# Fitting a minibinder to a HEPN domain-containing protein

The binder covers a patch of helices and loops on its target, a HEPN domain-containing protein from Chloroflexota. Here methionine and valine side chains lie beside a cluster of arginines, with a histidine, a tyrosine and a lysine-bearing loop nearby. The 79-residue minibinder meets this surface with two helices and the loop between them.

Target sequence: MNSRHTWQQEYQSEIEHAELARLNGNAGMARVCARRAAGIVIGEYLARHGYSKLTHSAYDRIALFNRLPEVDQGLKIIAQHFLLKVNKNHEFAQDLDLIKDAQILKKTLLTNEN

Starting binder: SLENPQLIFKYAVDALGGDPDQGIIDAELIVEQGMKQIAKDPSLTEADRAVLQEKKKEFEKLLKERKEERAREKAAEAQ

This is the structural model for those sequences.
């Protein structure tokens, strides 16, 4: 019944919030927004592929995705970036662009929706 | 814009529901960095700042409850 909140609209909102948080120096918020965007994409993918009773947790959705044997290893590597832990200084061990990662997942997994 | 101060608390509360330990770290960072932005924002009135301080107090209560819940979960996992 929620026709006013499509996954595309929710995804775009999270990407925009992530970009603005990054611009304003709120790295924690940018990371959370990008992970939520990835969770929206992966959640839609899983629903299309017959998975039911998905939690709202982006973390749980991404973890499930990464356990699926049919998913391309390159996509699992990208999805894993959202699960990497940060230290108390909120730094990654790698130079990662999570916003770009979420966009790659959307383009690759849901290409026929735009 | 993401400079809407109320979004700071929306995302911080959401982060508390994420990874059990990392979520607490994420939520604390979001509010810490967000309050620095709020402190520097000349467009916010004293009334606006009072509302945001109440949001911060509400968040701090949720954070404390989550930390206590997490401590109980870890104790149960260790037995």

Every structure and binding outcome here comes from computation rather than experiment. Each design is compared with the parent sequence, meaning the best design so far.

## D14Y

Problem: Would D14Y leave the binder holding the target any differently from the starting sequence?

Solution: Yes, it is predicted to bind more strongly. In the binder's first helix, Asp14 forms a salt bridge with target Arg36, whereas tyrosine packs against that arginine. An aromatic ring can lie along an arginine's flat end, which may explain the gain. Binder Lys10 also stops sitting near the like-charged Arg36, although binder Gln22 loses a hydrogen bond to the backbone of target Val86. D14Y is carried forward.

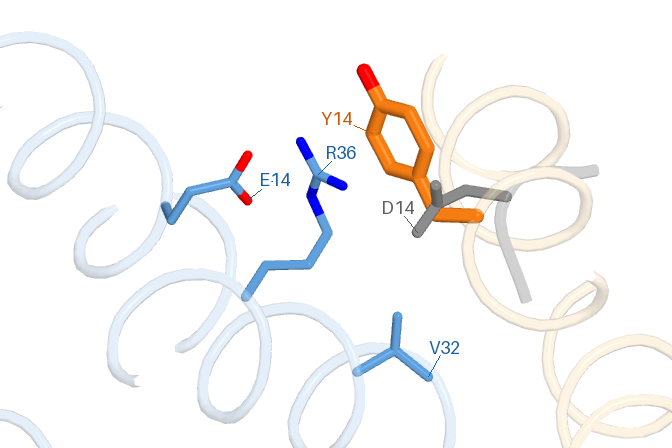
D14Y, with the old side chain in gray, the new one in orange, and target Glu14, Val32 and Arg36 in blue. These views use one predicted model apiece and draw its polar contacts as dashes; a bond that most other predictions lack is treated as absent in the text.

## D26S/L29F

Problem: Frankly, is D26S/L29F bad news for binding?

Solution: Yes, predicted binding suffers badly. In the parent's second helix, Asp26 pairs with target Arg31 and Arg35, while Leu29 rests on target Gly28 and His90. The mutant cannot be placed reliably on the target. Lost charge pairing or added bulk could be responsible, and this design cannot separate them.

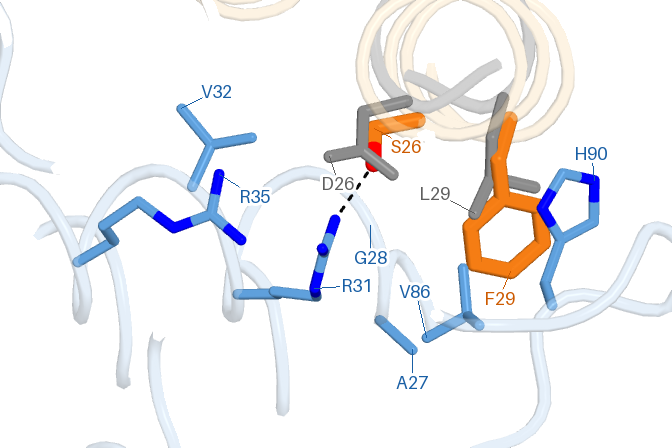
D26S/L29F beside target Gly28, Arg31, Arg35 and His90.

## L7A

Problem: Does L7A make this binder stickier to the target?

Solution: No, it is predicted to be far less sticky. Leu7, in the binder's first helix, leans on target His17, and with alanine no dependable binding arrangement emerges. A methyl group is probably too short to reach the histidine ring.

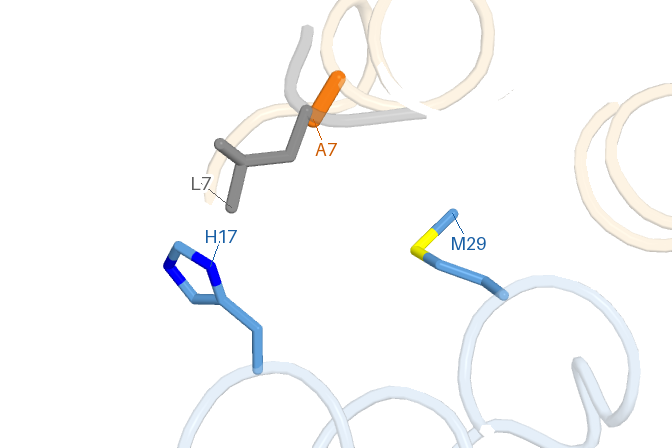
L7A near target His17 and Met29.

## D19E

Problem: Does the D19E variant retain less affinity than the parent sequence?

Solution: No, its computed affinity is about the same. This binder loop residue lies against target Tyr59 as either aspartate or glutamate, so the extra length seems to add little. The parent keeps Asp19.

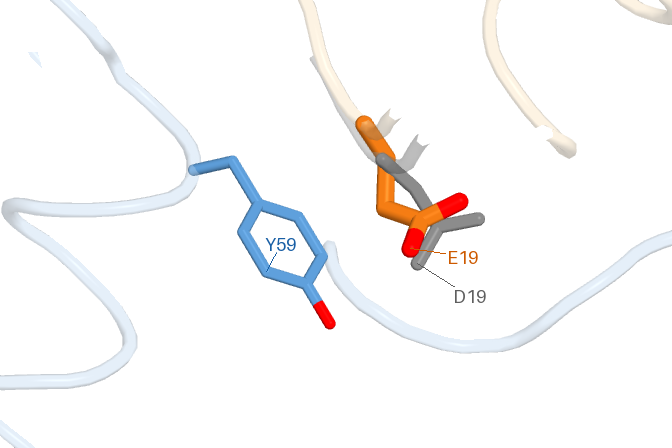
D19E next to target Tyr59.

## Q22R

Problem: Would Q22R change how well the binder holds the target?

Solution: Yes, the modelled hold is much weaker. Gln22, in the binder's second helix, packs against target Lys85. Arginine keeps that contact and adds hydrogen bonds to the backbone of target Leu83 and Leu84, but it brings positive charge close to target Arg35. Repulsion plausibly outweighs the new bonds.

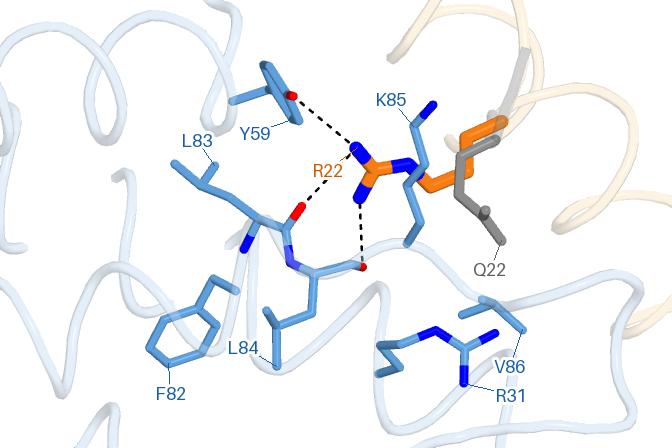
Q22R with target Arg31, Leu83, Leu84 and Lys85.

## Q22I

Problem: Is Q22I bad news for binding?

Solution: Yes, binding is predicted to suffer. Like glutamine, isoleucine touches target Lys85, and it also reaches target Tyr59. These contacts do not explain the decline, though they show that more packing need not improve a design.

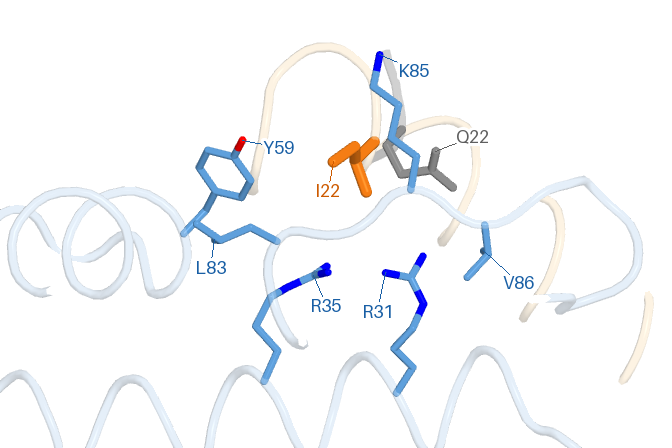
Q22I among target Tyr59, Lys85 and Val86.

## D26F

Problem: Does D26F make the binder stickier?

Solution: No, the prediction is for a much less sticky binder. Phenylalanine gives up the salt bridges from binder Asp26 to target Arg31 and Arg35, and lies against target Val32, Arg35 and Val86. Binder Gln22 regains its hydrogen bond to the Val86 backbone. This particular packing apparently fails to repay the lost charge pairing.

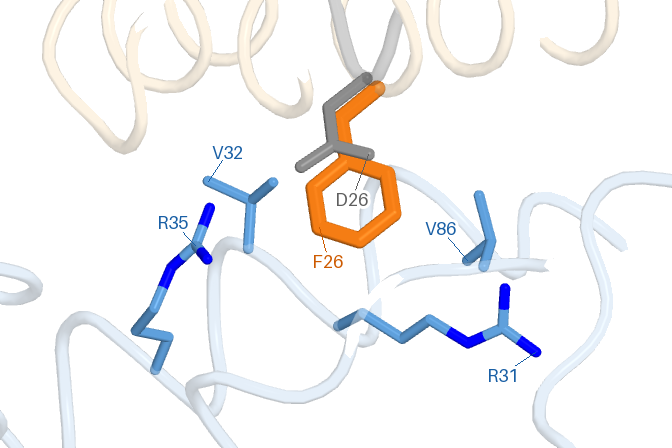
D26F facing target Arg31, Val32, Arg35 and Val86.

## G18A/Q22M

Problem: Does the G18A/Q22M variant retain less affinity than the parent sequence?

Solution: Yes, it is expected to retain less. Gly18, at the end of the binder's first helix, has no stable target contact, and alanine only grazes target Arg35, Ser57 and Tyr59. Binder Met22 keeps glutamine's contact with target Lys85 and adds Val86. The contacts offer no clear cause, and this pair alone cannot assign blame.

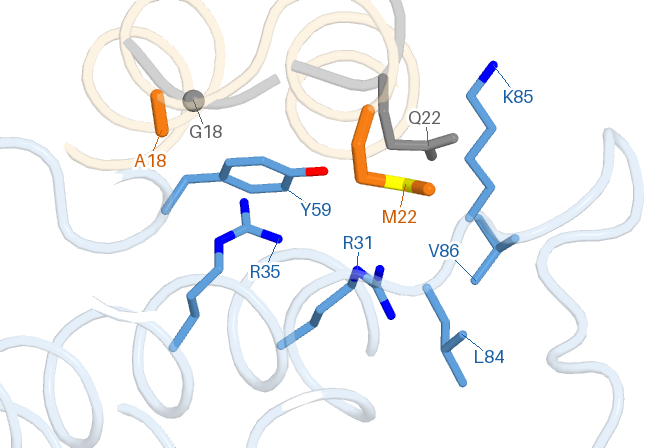
G18A/Q22M near target Arg35, Tyr59, Lys85 and Val86.

## I30M

Problem: Would I30M leave the binder binding any differently?

Solution: Yes, far more weakly by prediction. Ile30, in the binder's second helix, sits against target Gly28, Met29 and Val32 while its backbone hydrogen-bonds to target Asn26. Methionine keeps only the Met29 and Val32 contacts, and binder Gln37 parts from target Asn24. A longer, unbranched side chain may disturb the seating of this helix.

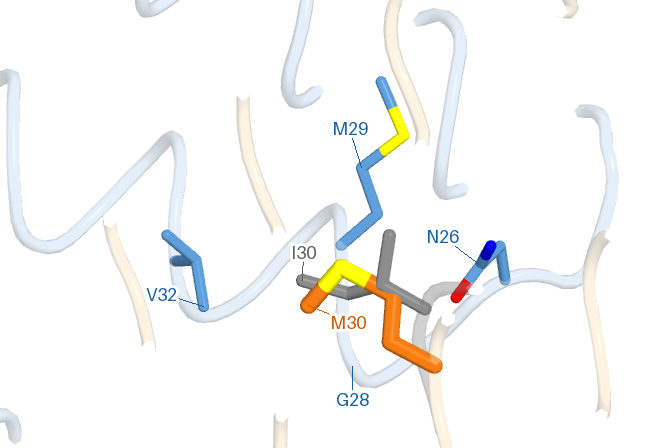
I30M with target Asn26, Gly28, Met29 and Val32.

## Q22M

Problem: Honestly, is Q22M on its own bad news for binding?

Solution: Yes, computed binding falls. Methionine lies against target Lys85 just as glutamine does, so the contacts leave the cause open. Since isoleucine also falls short, glutamine's neutral, polar tip may matter. Q22M could by itself account for the decline of G18A/Q22M.

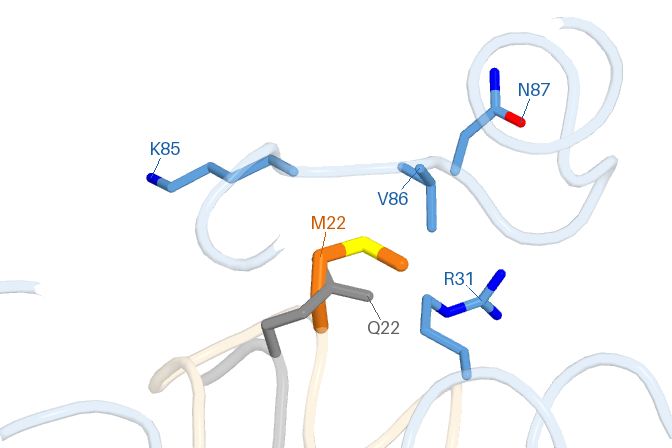
Q22M beside target Arg31, Lys85, Val86 and Asn87.

## L7V

Problem: Does L7V make the binder stickier to the target?

Solution: No, it is modelled as far less sticky. Valine loses leucine's contact with target His17 and merely brushes target Met29. Together with L7A, this suggests that a nonpolar side chain here must also have enough reach.

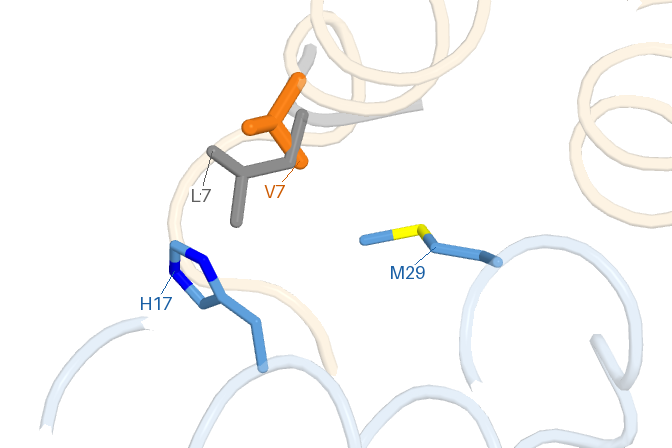
L7V alongside target His17 and Met29.

## G18E

Problem: Does the G18E variant retain less affinity than the parent sequence?

Solution: No, it is predicted to hold more. Where glycine has no lasting partner, glutamate forms a salt bridge with target Arg35 and packs against target Tyr59. Binder Tyr14 also gains contact with target Val32, and binder Gln22 hydrogen-bonds to the backbone of target Val86. Unlike alanine, glutamate seems to have the length and charge to use this basic patch. G18E joins D14Y in the parent.

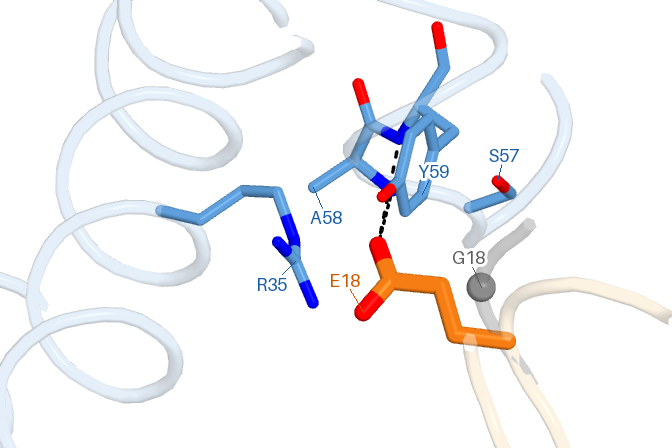
G18E with target Arg35, Ser57, Ala58 and Tyr59.

## L7I

Problem: Would L7I make any difference to binding?

Solution: No, essentially none is predicted. Isoleucine preserves leucine's contact with target His17, although binder Asn4 loses touch with target Leu20. Being the same size as leucine, it probably supplies the reach that alanine and valine lack. The parent keeps Leu7.

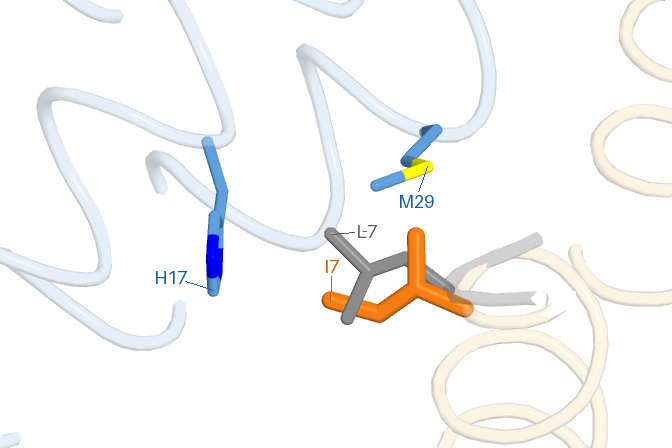
L7I next to target His17 and Met29.

## D19E/I30T

Problem: Plainly put, is D19E/I30T bad news for binding?

Solution: No, good news: predicted binding rises. Binder Glu19 rests on target Tyr59, as aspartate does. Binder Thr30 gives up isoleucine's packing with target Gly28 and Val32, keeps the Asn26 backbone bond and the Met29 contact, and adds a hydrogen bond to the backbone of Met29. Binder Tyr11 and Gln33 gain packing with target Val32 and Ala27, respectively.

D19E alone is neutral in an earlier parent, so threonine, branched like isoleucine but carrying a hydroxyl, is the likelier contributor, though it is not tested alone. Both mutations are carried forward.

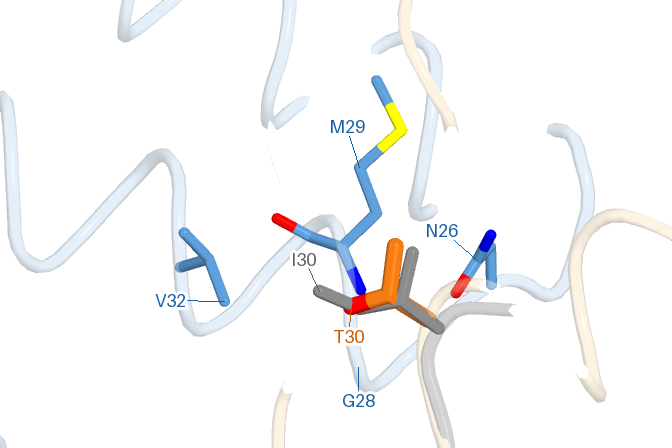
I30T among target Asn26, Gly28, Met29 and Val32.

## E19D/D26R

Problem: Does E19D/D26R make the binder stickier?

Solution: No, it is computed to be much less sticky. In the parent, Glu19 touches target Tyr59 and Asp26 pairs with target Arg31 and Arg35, but the mutant's placement is too uncertain to read contacts from. Repulsion between arginines is the natural suspect, although the loop reversion may contribute.

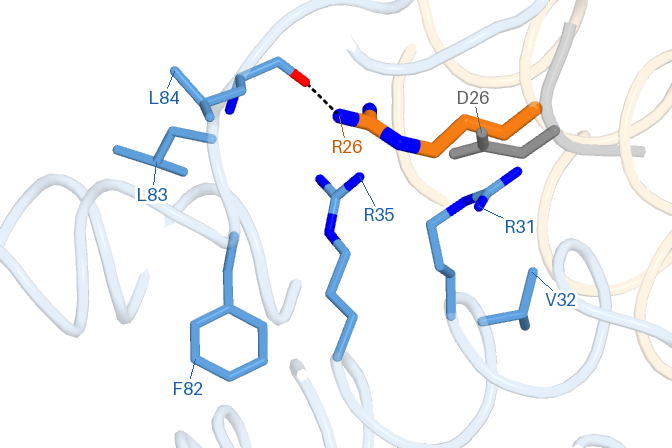
D26R near target Arg31, Val32 and Arg35.

## N4S

Problem: Does the N4S variant retain less affinity than the parent sequence?

Solution: No, its expected affinity is about equal. Asn4, early in the binder's first helix, packs against target Leu20, which the shorter serine scarcely reaches. That contact appears to matter little. The parent keeps Asn4.

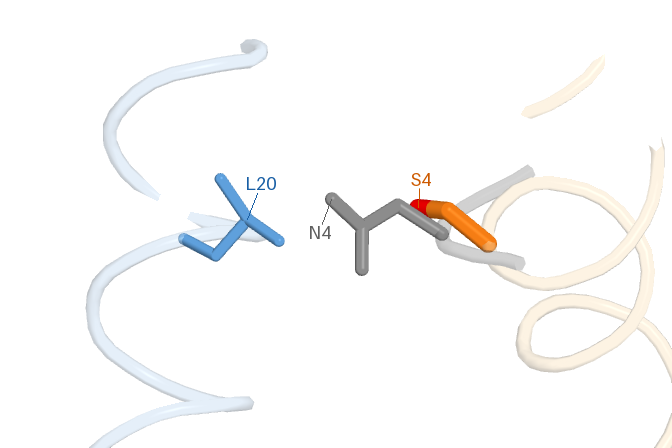
N4S beside target Leu20.

## N4S/Q33N

Problem: Would N4S/Q33N leave the binder holding the target any differently?

Solution: Yes, it is predicted to bind more weakly. Binder Ser4 only skims target Leu20 and Asn24. In the binder's second helix, Gln33 packs against target Asn26 and Ala27 and hydrogen-bonds to the backbone of target Ala27 and Gly28, while asparagine keeps just the Asn26 contact. Because N4S alone is neutral, the loss points to Q33N, whose amide probably falls short of that backbone.

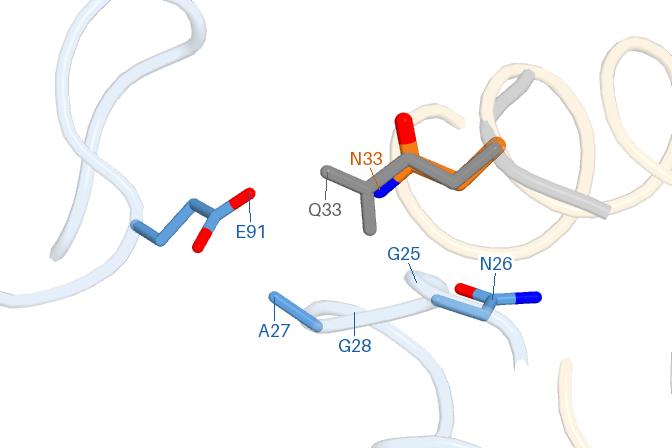
Q33N with target Asn26, Ala27 and Gly28.

## Y11W/D26T

Problem: Is Y11W/D26T bad news for binding?

Solution: Yes, modelled binding drops sharply. Tyr11, in the binder's first helix, hydrogen-bonds to target Glu14 and His17 amid broad packing. Tryptophan keeps most of the packing but loses those bonds and the His17 contact. Binder Thr26 trades aspartate's salt bridges for glancing contact with target Gly28, Arg31 and Val32, and binder Ala15 leaves Val32. Each mutation removes polar interactions, so neither can be singled out.

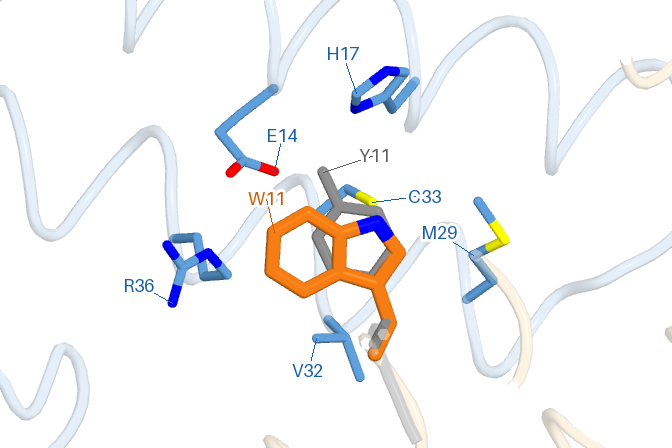
Y11W among target Glu14, His17, Met29, Val32, Cys33 and Arg36.

## D26W

Problem: Does D26W make the binder stickier to the target?

Solution: No, it is predicted to be about equally sticky. Tryptophan replaces aspartate's salt bridges with packing against the same target residues, Arg31 and Arg35. Binder Glu19 gains a salt bridge to Arg35, while binder Glu18 loses its packing there. The broad ring and the relocated charge pair may together compensate. Phenylalanine does not pack against Arg31, but it is tested in a parent lacking both glutamates, so the rings cannot be compared directly. The parent keeps Asp26.

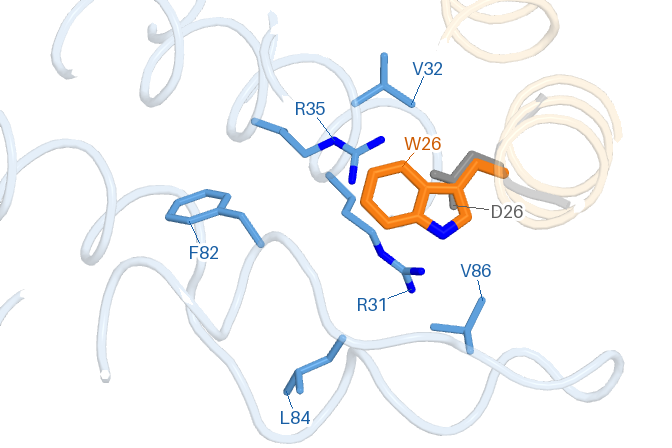
D26W facing target Arg31, Val32, Arg35 and Val86.

## What this target wants from a binder

The best design overall carries D14Y/G18E/D19E/I30T. It is predicted to bind far better than the starting sequence, and its interface is modelled with confidence.

Final binder: SLENPQLIFKYAVYALGEEPDQGIIDAELTVEQGMKQIAKDPSLTEADRAVLQEKKKEFEKLLKERKEERAREKAAEAQ

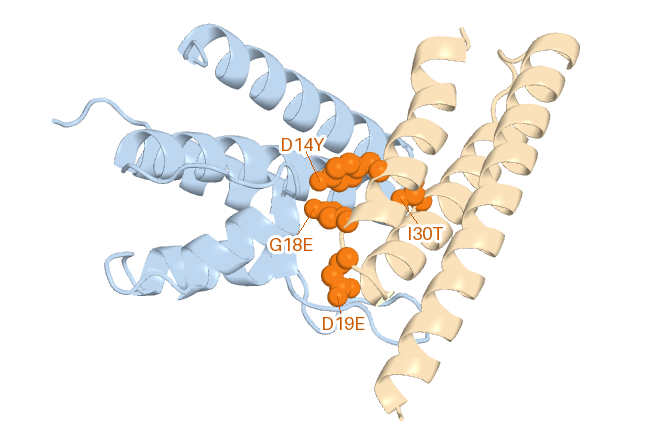
The whole final complex, with the target in pale blue, the binder in pale orange, and side chains that differ from the start as orange spheres.

On the binder's first helix, the predictions favor leucine or isoleucine at position 7 to reach target His17, tyrosine at 14 against target Arg36, and glutamate at 18 to pair with target Arg35. Binder Tyr11 combines packing with hydrogen bonds and looks worth keeping, though it is never changed alone. Binder position 4 tolerates serine, and loop position 19 accepts either acidic residue when changed alone.

On the second helix, they favor glutamine at 22 and 33, where the amides reach the target's backbone, and threonine at 30, as tested alongside Glu19. Binder position 26 fares best when it engages both target Arg31 and Arg35, through aspartate's charge or, with binder Glu18 and Glu19 present, tryptophan's ring.

The predictions argue against shortening binder residue 7 or 33, against isoleucine or methionine at 22, phenylalanine at 26 and methionine at 30, and against bringing positive charge toward the target's arginine cluster.